# Designing a minibinder for a Dubosiella newyorkensis mRNA interferase

The starting design is an 81-residue helical minibinder that rests its first and third helices against an mRNA interferase from Dubosiella newyorkensis. All structures and outcomes here are computed, and none has been checked by experiment.

Target sequence: MNMGYNQGDIVWADFGPVRGHEQDGRRPALIISNHLLNQTGMYSVCPISTTTRRYPTYIELDGRTTTQGVIMADQNRTVNLARRNARKIEECPLDILEEVIRTIDELHAIL

Starting binder sequence: DRLSRRDRRRRRARPRALVFRVIRIGRREARRALARDPEMSIPEAQRIIRRAARAALAERLDPYSPDDQRILREWLDFFLQ

Predicted complex (target, then binder):
């Protein structure tokens, strides 16, 4: 049986309707949710883009991954990966994952 | 044991981490002010955050390169508009 995906996995997946050229079609995404959500088959993910645009909410991948670009922490969404032809590419380094999650937390802090 | 040159540099926060650290300092000040004045509005609390975070950043810029200092100010301004 498929055991699913884990927090920190970088996956390829088919993403829905275009909302700008940065989110077209099949693209990599970082799973940020832990097993409490993932066990339901739903995953919170951040898309990864090769955009040259720079925002403080875009966290750069580095040479430890084959995936290139920035993780867009301000564009996280919860999706059903079973419907999106997902496949694991690799694991994101823990320090980068922590930076993404920290950024999302700061964007939701009260005040 | 004495810290190596590399270990001393690791004590300096990465730019994004520093930006969030100074914002958290500002939030703590605003929460203390709100506790003393429960009628304080959200915009008033936000003004405290902006002032305190900017002051906290200014105190911590010296170890950073001129390019990093510019990025830190730009990123703080992005968040605190």
């Amino acid at each position: 049986m498929n055991m699913g995906y884990n927090q920190g996995d970088i996956v390829w997946a088919d993403f829905g309707p275009v909302r700008g050229h940065e989110q077209d079609g099949r693209r990599p995404a970082l799973i940020i949710s832990n097993h409490l959500l993932n066990q339901t088959g739903m995953y919170s993910v951040c898309p990864i883009s090769t955009t040259t645009r720079r925002y403080p909410t875009y966290i750069e991948l580095d040479g430890r991954t084959t995936t290139q670009g920035v993780i867009m922490a301000d564009q996280n969404r919860t999706v059903n990966l079973a419907r999106r032809n997902a496949r694991k590419i690799e694991e994101c380094p823990l320090d980068i994952l922590e930076e993404v999650i920290r950024t999302i937390d700061e964007l939701h802090a009260i005040l | 044991d004495r810290l190596s040159r590399r270990d001393r540099r690791r004590r300096r926060a990465r730019p994004r981490a520093l930006v969030f650290r100074v914002i958290r300092i500002g939030r703590r000040e605003a929460r203390r002010a709100l506790a003393r004045d429960p009628e304080m509005s959200i915009p008033e609390a936000q003004r405290i955050i902006r002032r305190a975070a900017r002051a906290a950043l200014a105190e911590r810029l010296d170890p950073y390169s001129p390019d990093d200092q510019r990025i830190l100010r730009e990123w703080l301004d992005f968040f605190l508009q």

Arginines on binder helix 1 pair with target Glu99 and Glu106, while aromatic side chains on helix 3 gather around a target loop at Pro56. Each round makes substitutions in the best binder so far, called the reference, and is judged against it.

## Round 1: p.Arg14Tyr + p.Phe20Arg + p.Trp75Val

Binder Arg14 forms a salt bridge with target Glu99, Phe20 lies against target Thr103 and Glu106, and Trp75 rests on target Pro56. Is this variant predicted to bind more strongly?

No, it is predicted to bind far more weakly, and it has no reliable placement on the target. Losing a charge pair and two aromatic contacts is a plausible cause, though their shares cannot be separated.

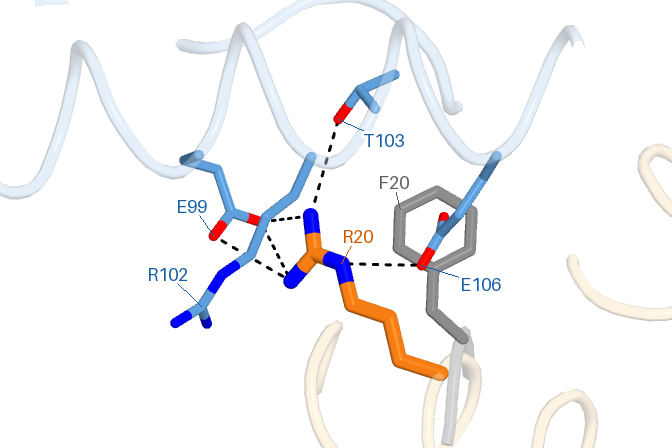
The p.Phe20Arg substitution, with the old side chain in gray, the new one in orange, and target Glu99, Arg102, Thr103 and Glu106 in blue. Only one of the repeated predictions is pictured each time, with dashes for its possible hydrogen bonds; the text follows the consensus of the predictions, so the two can differ.

## Round 2: p.Ile42Leu

Ile42, on binder helix 2, only grazes target Leu111. Does leucine raise, lower or preserve predicted binding?

It lowers it, leaving the bound arrangement uncertain. So slight a contact does not explain the loss, although the different branching may disturb packing within the binder.

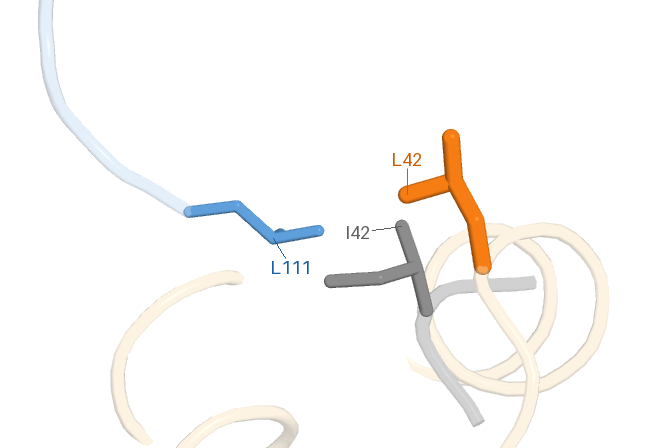
The p.Ile42Leu substitution beside target Leu111.

## Round 3: p.Phe78Tyr

Phe78, on binder helix 3, sits against target Tyr55 and Pro56. Is tyrosine positive, negative or null for predicted affinity?

Negative, most likely. No dependable complex emerges, perhaps because the added hydroxyl is poorly accommodated in a largely nonpolar contact between rings.

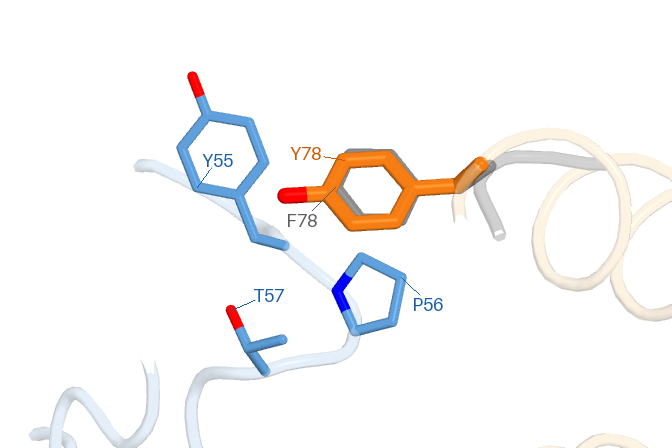
The p.Phe78Tyr substitution with target Tyr55, Pro56 and Thr57.

## Round 4: p.Arg14Tyr + p.Phe20Tyr + p.Arg24Tyr

On binder helix 1, Arg14 pairs with target Glu99 and Phe20 covers target Thr103 and Glu106. Binder Arg24 also pairs with Glu106, close to the like charge of target Arg102. Are the tyrosines expected to strengthen binding?

No, predicted binding is much weaker, and the binder's position is unresolved. Tyrosine cannot form salt bridges, and their loss probably outweighs any relief of repulsion.

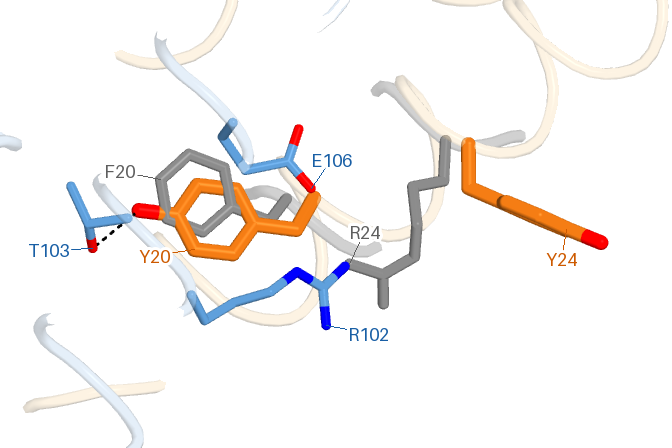
The p.Phe20Tyr + p.Arg24Tyr substitutions with target Arg102, Thr103 and Glu106.

## Round 5: p.Trp75Ile

Trp75, on binder helix 3, leans on target Pro56. Does isoleucine raise, lower or preserve modelled binding?

It lowers it sharply, and no trustworthy contacts can be read. Proline packs well against flat aromatic faces, which a small branched side chain probably cannot imitate.

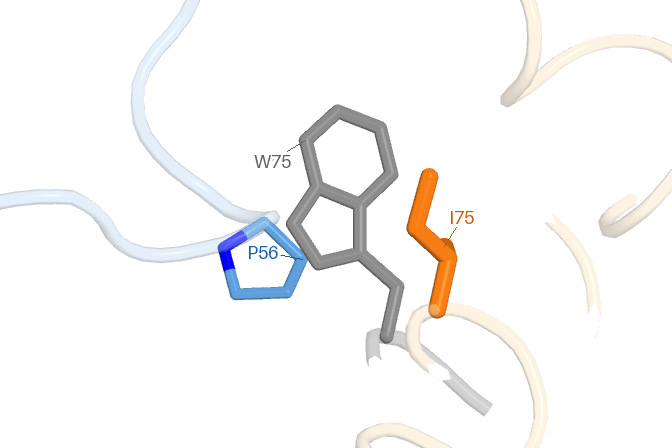
The p.Trp75Ile substitution beside target Pro56.

## Round 6: p.Asp62Gly

The binder's Asp62 lies in a loop and has no lasting target contact. How does glycine rate for predicted affinity: positive, negative or null?

Null, most likely, so the reference stands. Glycine makes no steady contact either. Elsewhere, binder Arg31 loses its hydrogen bond to the backbone of target Ile110, which suggests that this bond is dispensable.

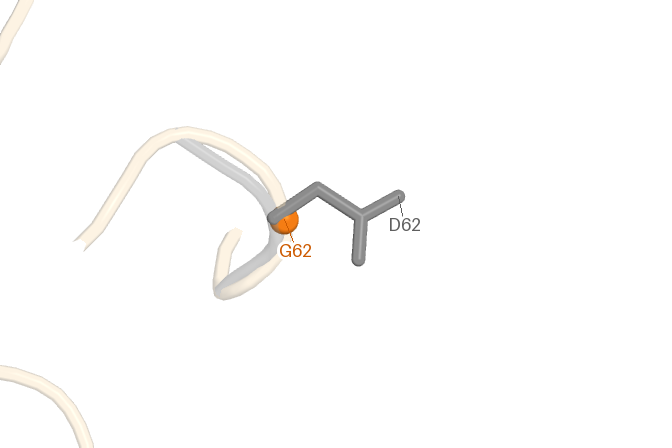
The p.Asp62Gly site, with the old binder laid onto the new pose.

## Round 7: p.Arg16Lys

Arg16, on binder helix 1, hydrogen-bonds to the backbone of target Pro56 and Tyr58 and forms a salt bridge with target Glu99. Is the lysine variant predicted to bind more strongly?

No, it is predicted to bind far more weakly, with no settled pose. Lysine keeps the charge, so the likely loss is arginine's longer reach and forked guanidinium group, which can serve several acceptors at once.

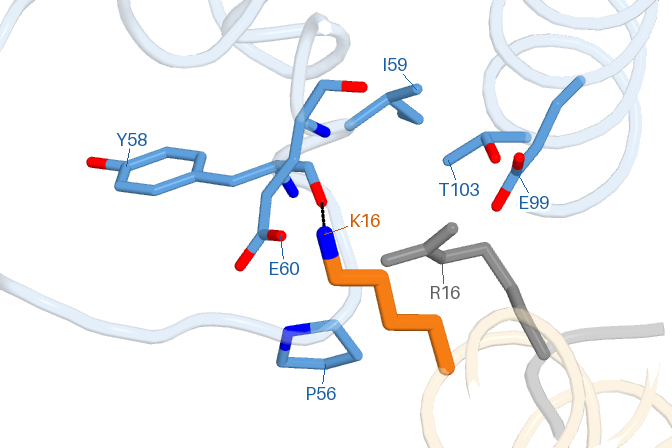
The p.Arg16Lys substitution with target residues including Pro56, Tyr58 and Glu99.

## Round 8: p.Arg16Tyr + p.Ile42Val + p.Phe78Ala

Binder Arg16 links target Pro56, Tyr58 and Glu99, Ile42 brushes target Leu111, and Phe78 meets target Tyr55 and Pro56. Does this set raise, lower or preserve predicted binding?

It lowers it greatly, and the binder cannot be placed with confidence. Losing both the arginine network and an aromatic ring is a likely reason, but no substitution is isolated.

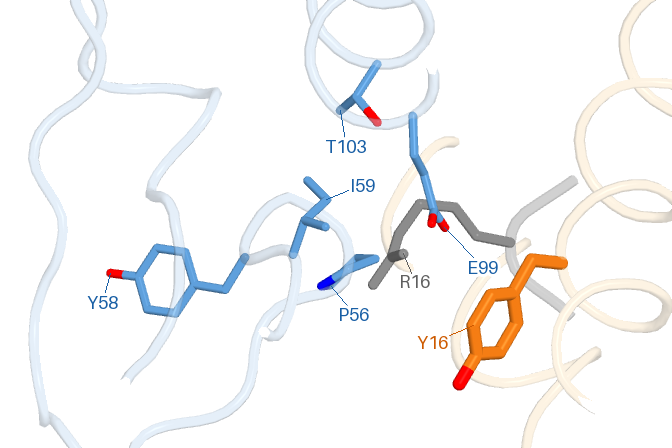
The p.Arg16Tyr substitution, laid onto the earlier design's pose, with target Pro56, Tyr58, Ile59, Glu99 and Thr103.

## Round 9: p.Phe78Trp

Binder Phe78 nestles against target Tyr55 and Pro56. Is tryptophan positive, negative or null for computed affinity?

Negative, most likely, and the pose is again uncertain. Since tyrosine also does worse, this site seems to suit the size and shape of phenylalanine.

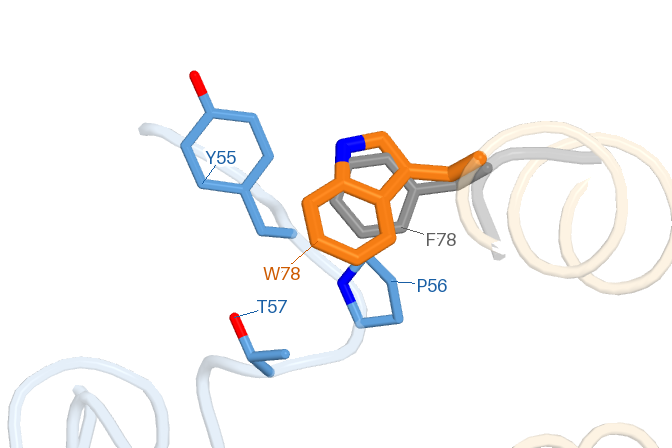
The p.Phe78Trp substitution with target Tyr55, Pro56 and Thr57.

## Round 10: p.Pro43Glu

Pro43, on binder helix 2, makes no consistent contact with the target. Is the glutamate variant predicted to bind more strongly?

Yes, predicted binding is stronger, and this variant becomes the reference. Glu43 has no steady partner either, so contacts do not explain the gain. Glutamate may favor the local helix or offset the binder's abundant positive charge.

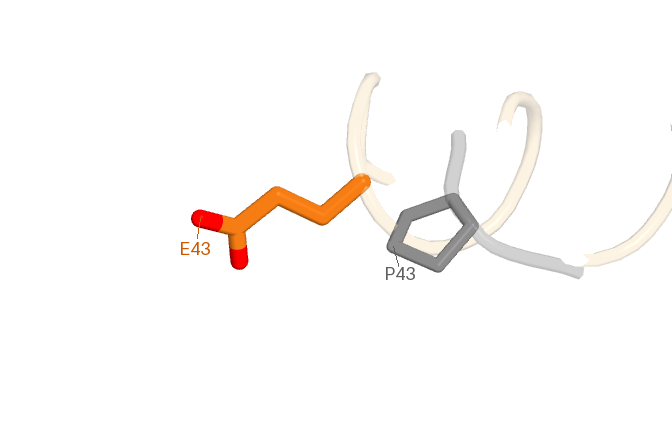
The p.Pro43Glu site on the binder.

## Round 11: p.Phe20His + p.Arg31Phe + p.Ala45Met

Binder Phe20 lies on target Thr103 and Glu106, Arg31 bonds to the backbone of target Ile110, and Ala45 on helix 2 skims target Leu111. Do these substitutions raise, lower or preserve expected binding?

They lower it markedly, leaving no credible pose. A more polar ring at position 20 or crowding at position 45 could contribute. Round 6 suggests that losing the Arg31 bond is not sufficient explanation.

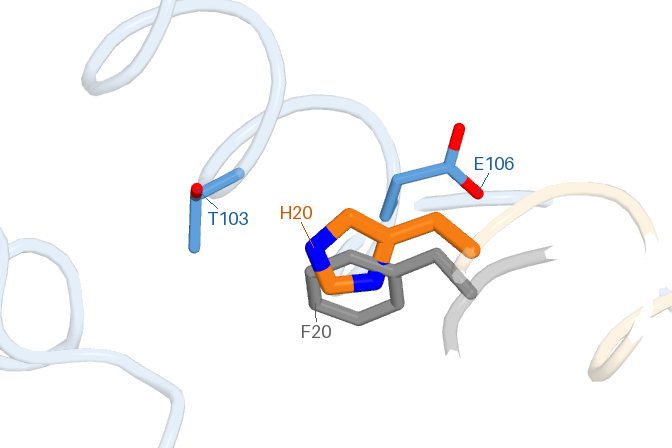
The p.Phe20His substitution with target Thr103 and Glu106.

## Round 12: p.Arg24Met + p.Arg27Lys + p.Phe78Tyr

On binder helix 1, Arg24 and Arg27 form salt bridges with target Glu106, and Arg27 also touches target Leu111. Binder Phe78 contacts target Tyr55 and Pro56. Is the combination positive, negative or null for predicted affinity?

Strongly negative, most likely, with no clear binding geometry. Tyrosine at 78 was already unfavorable alone, and weaker pairing with Glu106 may add to the cost.

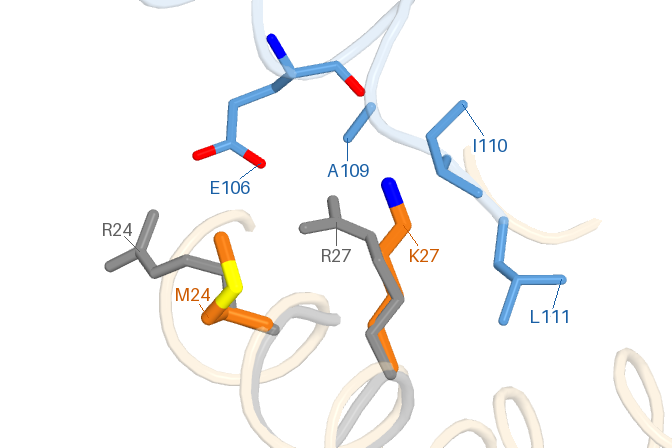
The p.Arg24Met + p.Arg27Lys substitutions, laid onto the earlier design's pose, with target Glu106, Ala109, Ile110 and Leu111.

## Round 13: p.Ala17Gly

Ala17, on binder helix 1, has no persistent target contact. Is the glycine variant expected to bind more strongly?

No, it is expected to bind far more weakly, and its placement is unreliable. No direct contact accounts for this, but flexible glycine may loosen the helix that presents binder Arg16 and Phe20.

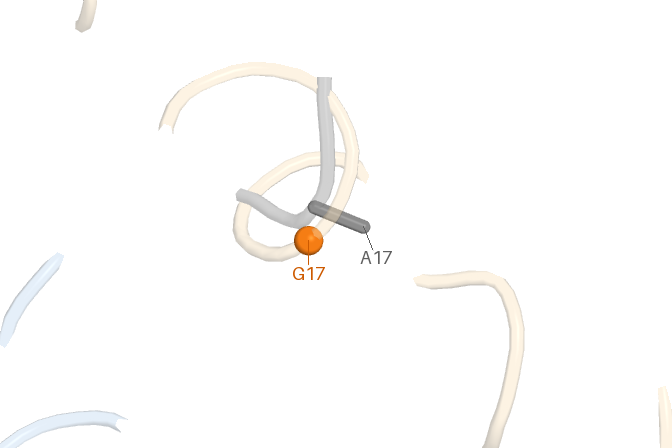
The p.Ala17Gly site on the binder.

## Round 14: p.Trp75Val

In the current reference, binder Trp75 contacts target Tyr55 and Pro56. Does valine raise, lower or preserve predicted binding?

It lowers it steeply, with no well-defined complex. As with isoleucine, a small branched side chain probably cannot replace the broad indole surface.

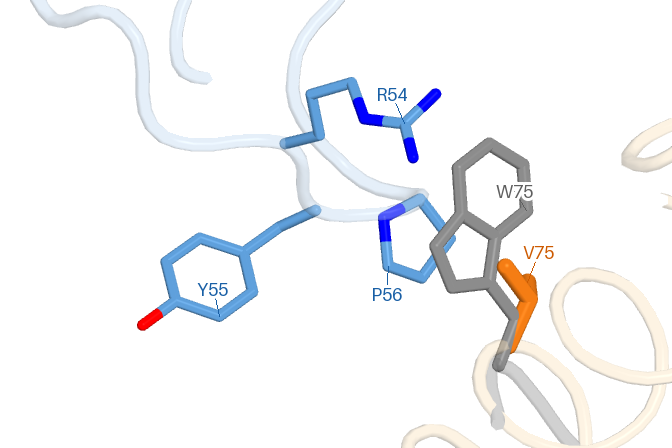
The p.Trp75Val substitution, laid onto the earlier design's pose, with target Arg54, Tyr55 and Pro56.

## Round 15: p.Asp7Glu + p.Arg12Phe + p.Pro15Leu

Asp7, Arg12 and Pro15 lie early in binder helix 1, none in steady contact with the target. Is this set positive, negative or null for predicted affinity?

Strongly positive, most likely, and the variant becomes the reference. The new side chains make no steady target contacts, but binder Arg5 and Arg6 now reach target Asp62, with Arg6 near the like charge of target Arg64. Removing proline may regularize the helix and bring its start against the target, though no single substitution can take the credit.

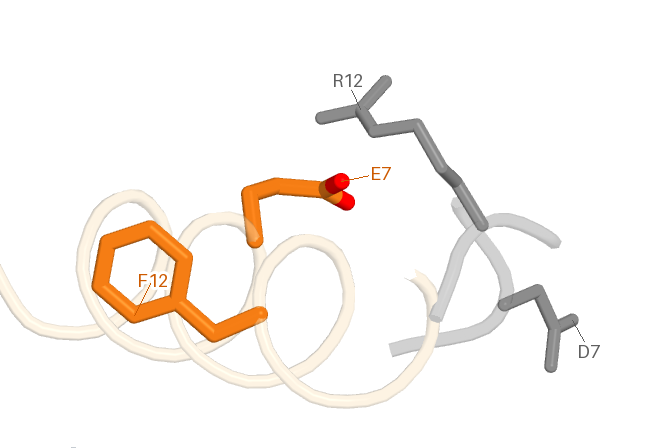
The p.Asp7Glu + p.Arg12Phe sites, with the old binder laid onto the new pose.

## Round 16: p.Ser4Thr

Ser4, near the start of binder helix 1, has no stable target partner. Is the threonine variant predicted to bind more strongly?

No, predicted binding is comparable, and the substitution is not kept. Thr4 also lacks a steady contact, so its extra methyl group probably matters little.

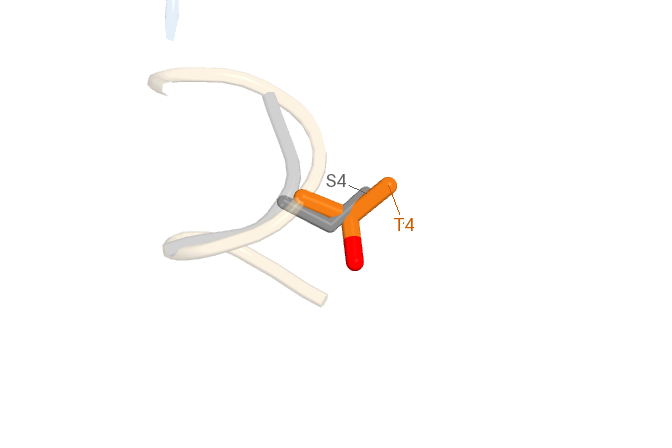
The p.Ser4Thr site on the binder.

## What this target wants from a binder

The best design carries p.Asp7Glu + p.Arg12Phe + p.Pro15Leu + p.Pro43Glu. It is predicted to bind far better than the start, with a confidently modelled interface.

Final binder sequence: DRLSRRERRRRFARLRALVFRVIRIGRREARRALARDPEMSIEEAQRIIRRAARAALAERLDPYSPDDQRILREWLDFFLQ

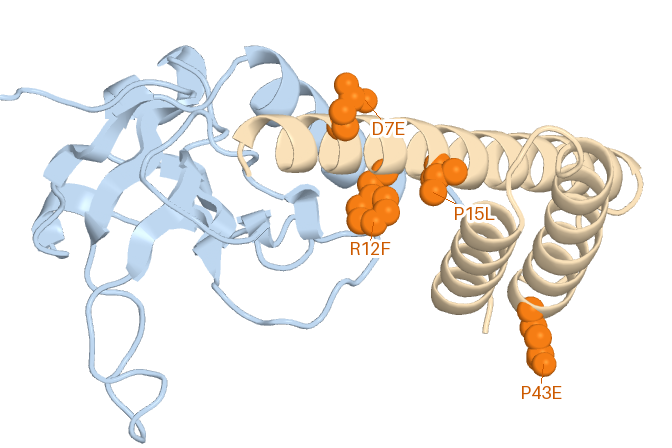
The final complex, with the target in pale blue, the binder in pale orange and side chains that differ from the start as orange spheres.

The predictions favor an arginine-rich helix along the target's acidic surface. Binder Arg8 pairs with target Glu60, Arg9 with target Asp62, Asp95 and Glu99, and Arg24 and Arg27 with target Glu106. The clearest case is binder Arg16, which ties target Glu99 to the backbone of Pro56 and Tyr58, and which lysine does not replace.

They also favor tryptophan at binder position 75 and phenylalanine at 78, joined by Phe79 around target Pro56. Binder Phe20 covers target Thr103 and Glu106, though it was never changed alone, and binder Ile49 meets target Leu111.

The models disfavor shrinking Trp75, enlarging Phe78, leucine at binder position 42 and glycine at 17. Both gains come from positions without steady target contacts, and both include replacing a helical proline. The favored approach is therefore to keep the contacting arginines and aromatic rings while refining the helices that carry them.